# A nanobody against a Paracoccaceae ribonuclease regulator domain

Let's begin with the surface the binder covered: a patch of strands, flanked by helices and loops, where acidic side chains lay among aromatic ones. It belonged to our target, a Regulator of ribonuclease activity B domain-containing protein from Paracoccaceae.

The target sequence: MAHDFEAQRRETFDSFDEMKKAGATLPQTSVVEFYLLAESEEANWKACEKALHAKGYATERDAEEDTLIVTTKTALRISPEVLWEEERKVSEIGVAYDFLPDGWEFGFD

The starting nanobody, 118 residues long: EVQLVESGGGVVQPGGSLRLSCAASGFQRGHARMYWYRQAAGIERELIATINRRGGSWYVDSVKGRFTISRDNSENTMYLQMNSLRAEDTGLYYCARKDKGSSPELYWGQGTLVTVSS

In silico complex, binder last:
């Protein structure tokens, strides 16, 4: 029930550090996908989708993985700070409707 | 238990081609970003290509235009098509994958050896 946003933030920042250590040249901007996992039947898909759409996100259901895929409609500047701010917004909505935040992805062009 | 198994390495002449495969199993999530690294003797592993679940890919400059990364999500398998191979491509090639995109930790395979020599 209580989602640990601080641990989630740390994970996101560490992931960026690891990509930079590996020598990846990150894109300057990219559309980002965020994943919300339906942990139980209590997850309210329609209400979550409505709330996300009202905030300007697109959504897609992956029923085989019990996952709501949340996509930014415009490219974001790719940095840990910008991505975390967006991840937090999506995650707060997801948690409110009984989804578990389950990470993100962006393109490398 | 999660597992990554590389295959397809071997000995090839300069200018030749090889196709590497990486079979993933045991992951609880759908298809996360996957990576190819290589390690020449005496140096650190270097990232050479990565691919996200939708096929968006990146290559280090030294392989761009010669190597193609791809994946088959229905088979949980990633590939590296290597063309126009050069002696400097010799090394141990590793597949890697995160459990999820935000995770800082990579899971690694054991590697497959590619030797480019005449």

Every structure here was predicted, and every effect was computed at the interface rather than measured. Each step changed the binder and compared it with the reference, meaning the best design up to that point.

## 1. S102K

We start in CDR3, where S102 hydrogen-bonded to target E11 and rested against E11 and W104. After S102K, the binder was predicted to bind more loosely. No reliable pose emerged, so we can only suspect that lysine was too long for the site.

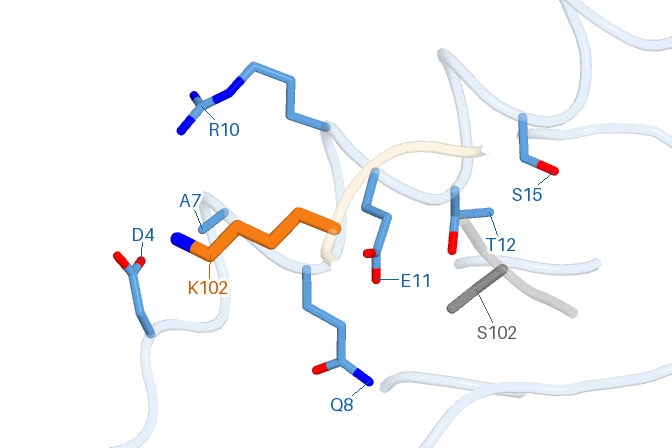
S102K laid onto the earlier pose near target E11 and S15, with the old side chain gray, the new one orange and target residues blue. These views use one predicted model apiece and draw its polar contacts as dashes; the text goes by what most predictions agree on, which may be fewer bonds.

## 2. Q28R/G30K

In CDR1, Q28 and G30 only grazed target E65. What Q28R/G30K did to predicted binding was improve it, and this became the reference. R28 formed a salt bridge with target E39, while K30 bridged to target E64 and hydrogen-bonded through its backbone to E65. Added positive charge probably suited this acidic patch, though we cannot credit either change alone.

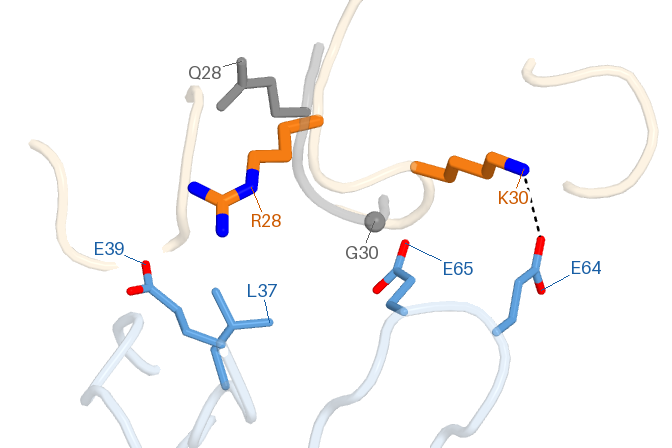
Q28R/G30K with target L37, E39, E64 and E65.

## 3. R53N/R54T

In CDR2, R53 engaged target E33, Y35 and F108, while R54 paired with target E33 and E60 and touched F108. In mutant R53N/R54T, predicted binding was greatly diminished. The binder could not be placed with confidence, plausibly because neutral side chains could not replace the salt bridges.

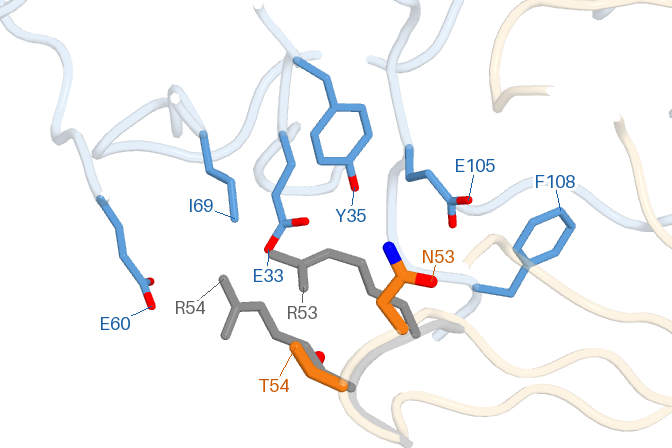
R53N/R54T with target E33, Y35, E60 and F108.

## 4. R29Y

R29, in CDR1, lay against target Y35 and formed a salt bridge with target D102. What R29Y did to modelled binding was weaken it. The pose was uncertain, but losing the charge pair is a reasonable explanation.

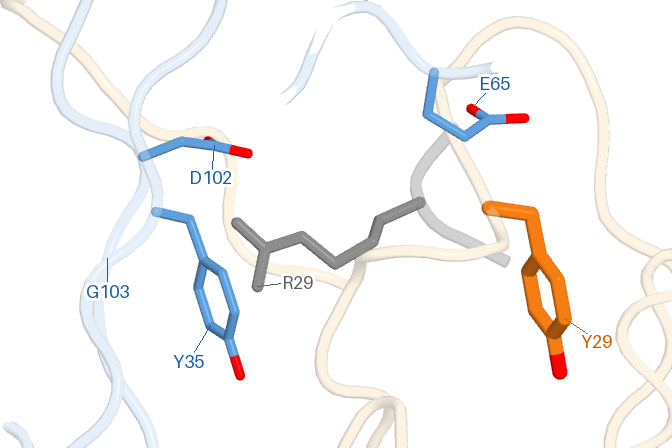
R29Y with target Y35 and D102.

## 5. R33P

R33, also in CDR1, held target E105 by a salt bridge and a backbone hydrogen bond, and bonded to the backbone of target F106. After R33P, the binder was expected to bind much tighter, and the change was carried forward. P33 simply nestled against target E105, while binder R53 traded target E33 for D62 and also settled against E105. Perhaps a compact, rigid residue steadied the loop and left its neighbours room.

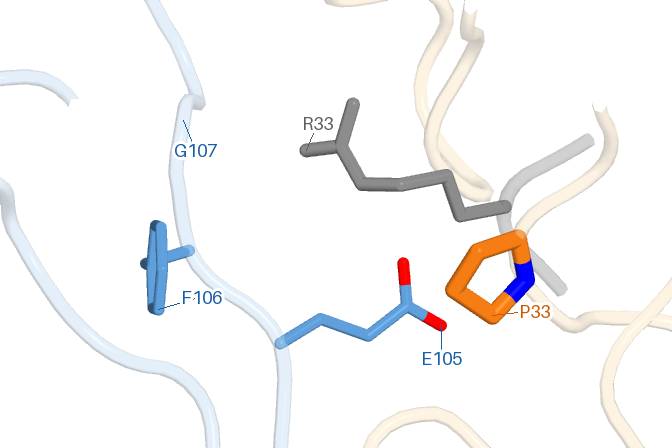
R33P with target E105, F106 and G107.

## 6. R54D/S102M

R54 paired with target E33 and E60; S102 hydrogen-bonded to target E11 and S15 and sat against G103 and W104. Relative to the reference, R54D/S102M sharply reduced predicted binding. There was no dependable pose. Aspartate facing glutamates and methionine crowding the serine's site could both have contributed.

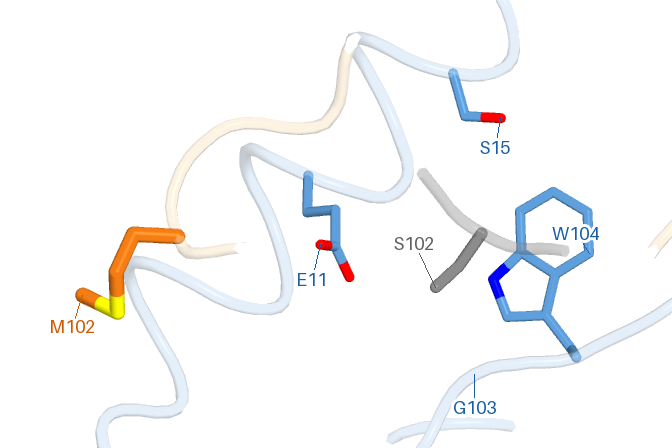
S102M laid onto the earlier pose, with target E11, S15, G103 and W104.

## 7. S103R

S103, in CDR3, hardly reached target E11 and S15. For mutant S103R, computed binding was diminished. The arginine did find a salt bridge to target E11, along with contacts to target P101 and D102. But the pose shifted, and the binder's framework residue L47 left target A22 and A24. The local gains apparently did not repay that displacement.

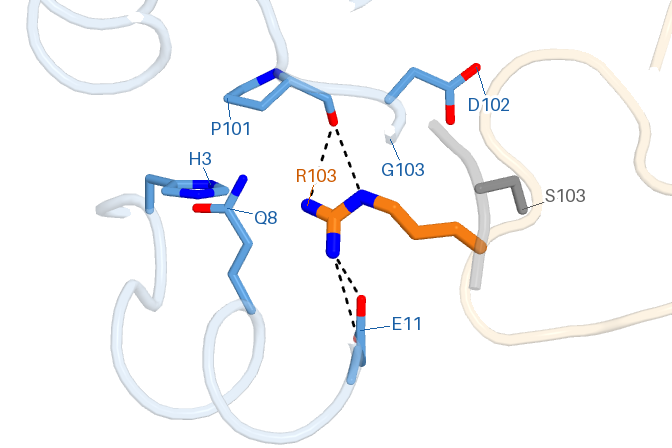
S103R with target E11, P101 and D102, the old binder laid onto the new pose.

## 8. R53Y/P104H

R53 bridged to target D62 and contacted Y35 and E105, while P104 in CDR3 leaned on target D14. The predicted effect of R53Y/P104H was to weaken binding greatly. In a shifted pose, H104 hydrogen-bonded to target E11, but Y53 found no lasting partner. The missing arginine may have mattered, although this pair could not isolate it.

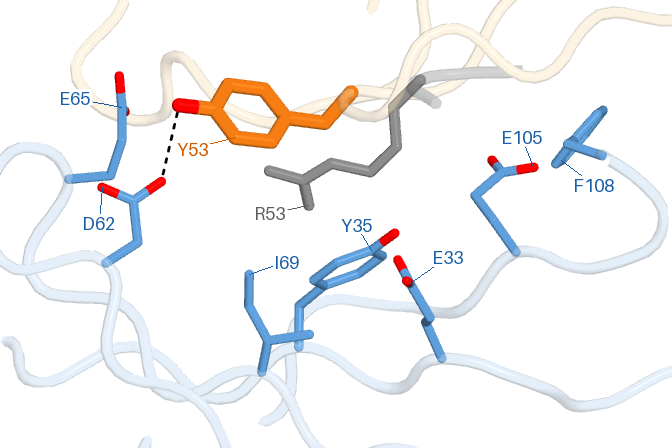
R53Y with target Y35, D62 and E105.

## 9. R53Q

Now take R53 alone, with its salt bridge to target D62 and its packing against Y35 and E105. After R53Q, the binder was predicted to bind far more loosely. Glutamine kept the contacts with target E105 and hydrogen-bonded to Y35, yet made no salt bridge. That suggests polarity was no substitute for positive charge here.

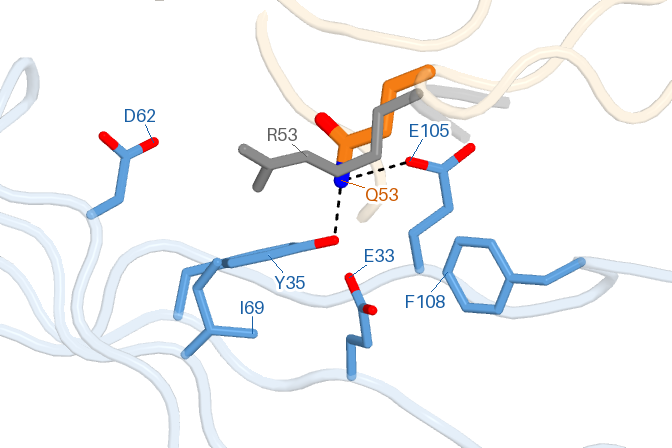
R53Q with target Y35, D62 and E105.

## 10. H31K

Back in CDR1, H31 only brushed target D62, E65 and E105. The H31K variant improved predicted binding and became the reference. K31 formed a salt bridge with target D62 and lay along E65. Binder R53 gave up D62, bridging instead to target E105 and hydrogen-bonding to Y35. The lysine seemingly let the binder pair with more of the acidic surface.

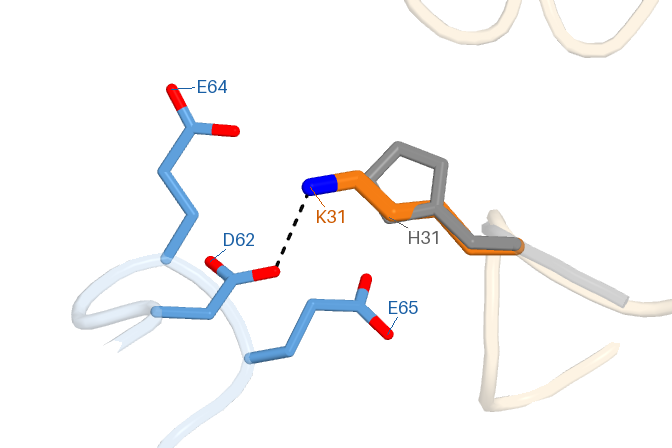
H31K with target D62, E64 and E65.

## 11. P33I/K98T

P33 rested on target E105, and K98 in CDR3 hydrogen-bonded to target S15. In mutant P33I/K98T, modelled binding was diminished. I33 contacted target E105 and F108, but T98 held nothing consistently, and binder R53 lost its hydrogen bond to target Y35 and its bridge to E105. Either change could have been responsible.

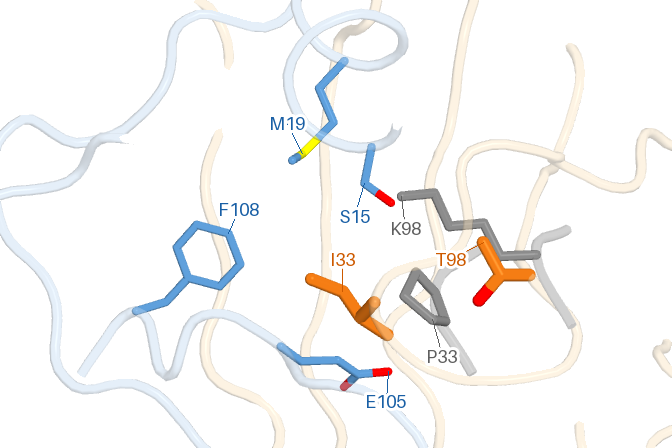
P33I/K98T with target S15, M19, E105 and F108.

## 12. G56M/S103Y

G56 in CDR2 skimmed target G107, as S103 did target E11 and S15. What G56M/S103Y did to computed binding was weaken it severely. M56 packed against target G107, F108 and D109, and Y103 against target A7. However, the binder moved, and its N52 lost hydrogen bonds to the target backbone at F106 and G107. Added bulk at either site may have forced that move.

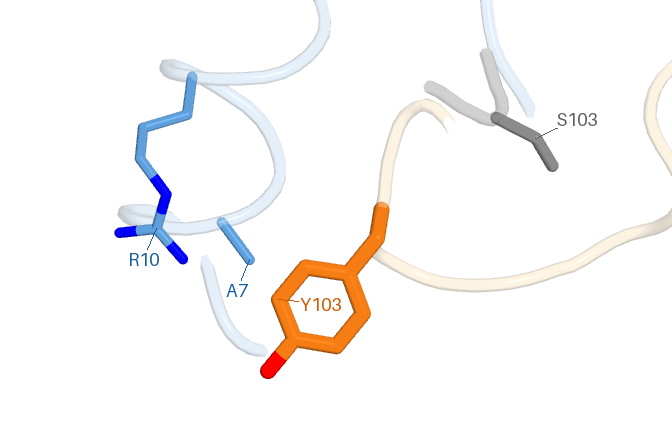
S103Y with target A7 and R10, the old binder laid onto the new pose.

## 13. S102W

Recall that S102 was tucked against target G103 and W104, hydrogen-bonding to E11 and S15. After S102W, the binder was expected to bind much more loosely. Tryptophan lay against target A7, Q8 and E11 and bonded to the backbone of target P101, in an altered pose that cost binder N52 its hydrogen bonds to the target backbone. The ring probably could not fit where serine had.

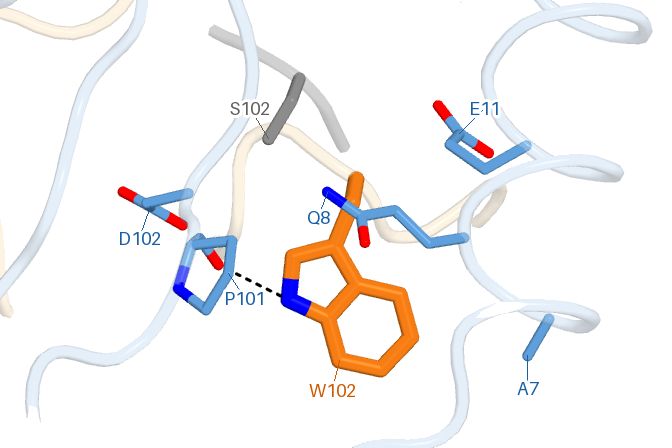
S102W with target A7, Q8, E11 and P101, the old binder laid onto the new pose.

## 14. S102R

That same serine, hydrogen-bonded to acidic target E11, next became arginine. Against the reference, S102R reduced expected binding by a wide margin. The pose shifted, and R102 kept no stable contact with the target. As with lysine, size seemed to outweigh a complementary charge.

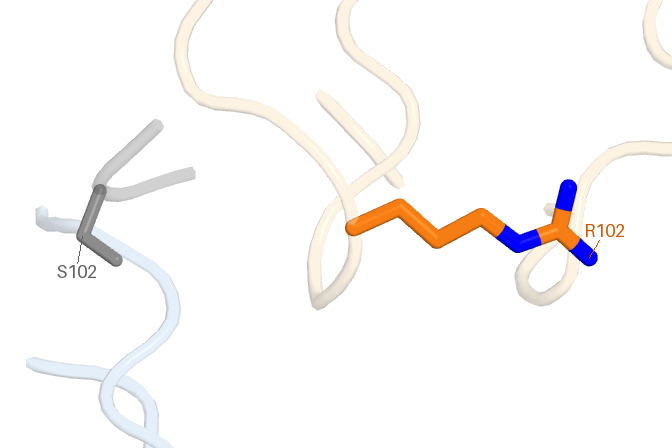
S102R, the old binder laid onto the new pose, with no target residue close enough to draw.

## 15. P33L

P33 sat against target E105. For mutant P33L, predicted binding was strongly diminished. Leucine still touched E105, but the binder moved, and its N52 and R53 lost hydrogen bonds to target G107 and Y35, respectively. Taken with arginine and isoleucine, this pointed to proline's compact, constrained shape as the useful property.

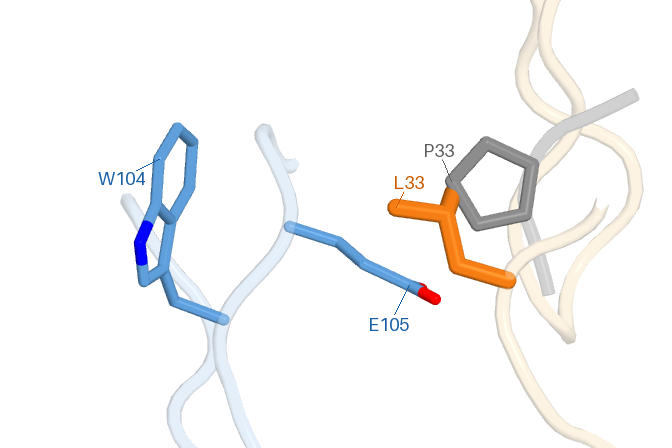
P33L with target W104 and E105.

## 16. N52D/S102E

N52, in CDR2, bonded to the target backbone at F106 and G107 and touched F108; S102 bonded to target E11 and S15. What N52D/S102E did to modelled binding was weaken it drastically. In a displaced pose, D52 sat near the like charge of target E105, and E102 scarcely met target L100. Repulsion was a likely contributor, though the two changes were not separated.

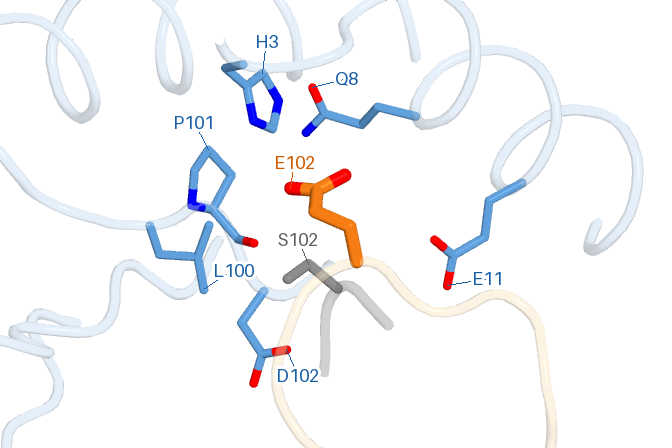
S102E with target E11, L100 and D102, the old binder laid onto the new pose.

## 17. R54V

R54 formed salt bridges with target E33 and E60 and lay against F108. After R54V, the binder was predicted to bind far less tightly. Valine had no persistent contact, and the pose slid, breaking binder N52's bonds to the target backbone. Presumably a short, nonpolar side chain offered those glutamates nothing.

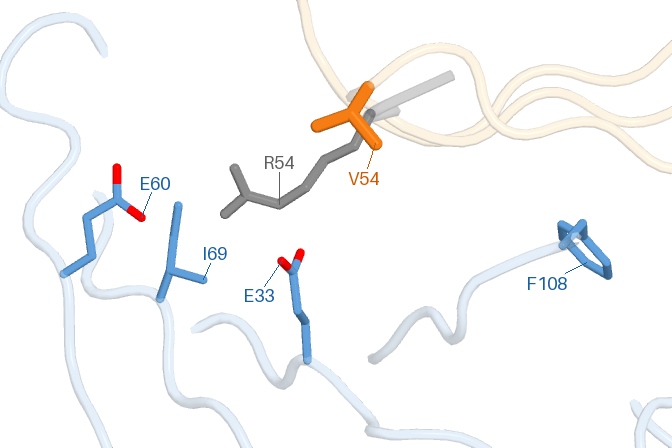
R54V with target E33, E60, I69 and F108.

## 18. R54N

The same arginine, paired with target E33 and E60, was changed to asparagine. The R54N variant reduced predicted binding relative to the reference. N54 hydrogen-bonded to target E33, but the salt bridges were gone. That remaining polar contact may explain why the loss was milder than with valine.

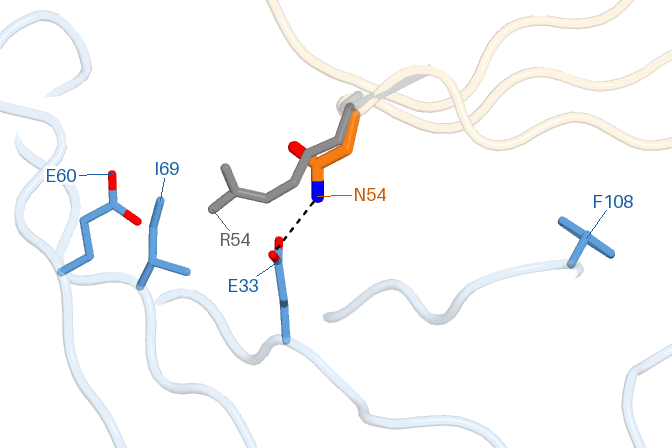
R54N with target E33, E60, I69 and F108.

## The best design and what the target wanted

The best of the series carried Q28R/G30K/H31K/R33P. It was predicted to bind far better than the start, with a confidently modelled interface.

Its sequence: EVQLVESGGGVVQPGGSLRLSCAASGFRRKKAPMYWYRQAAGIERELIATINRRGGSWYVDSVKGRFTISRDNSENTMYLQMNSLRAEDTGLYYCARKDKGSSPELYWGQGTLVTVSS

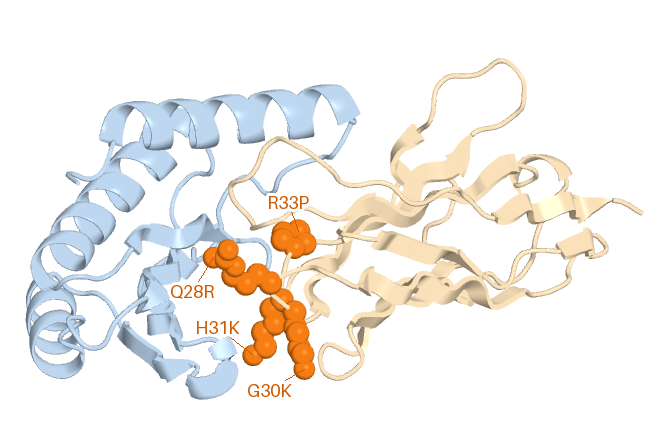
The whole final complex, target pale blue and binder pale orange, with side chains that differ from the start as orange spheres.

So what should you take away? The predictions favored long, positive side chains facing the target's acids: binder R29 at target D102, K31 at D62, R53 at E105 and R54 at E33 and E60. Binder R28 and K30 helped as a pair, although their salt bridges were not among the final contacts.

Between those charges, the predictions favored compact residues: proline at binder position 33, serine at 102, and probably asparagine at 52, bonding to the target backbone. Binder K98 and P104 met the target helix around D14 and S15, but were never changed alone. Binder L47 and W58 packed at target A24, and binder K100 paired with target E11, though none of these was varied.

The predictions went against removing the binder's arginines at 29, 53 or 54, enlarging positions 33, 102 or 103 and, on the evidence of paired changes only, adding acidic residues. Above all, they favored keeping the binder seated, since every variant that shifted the pose fared worse, whatever new contacts it made.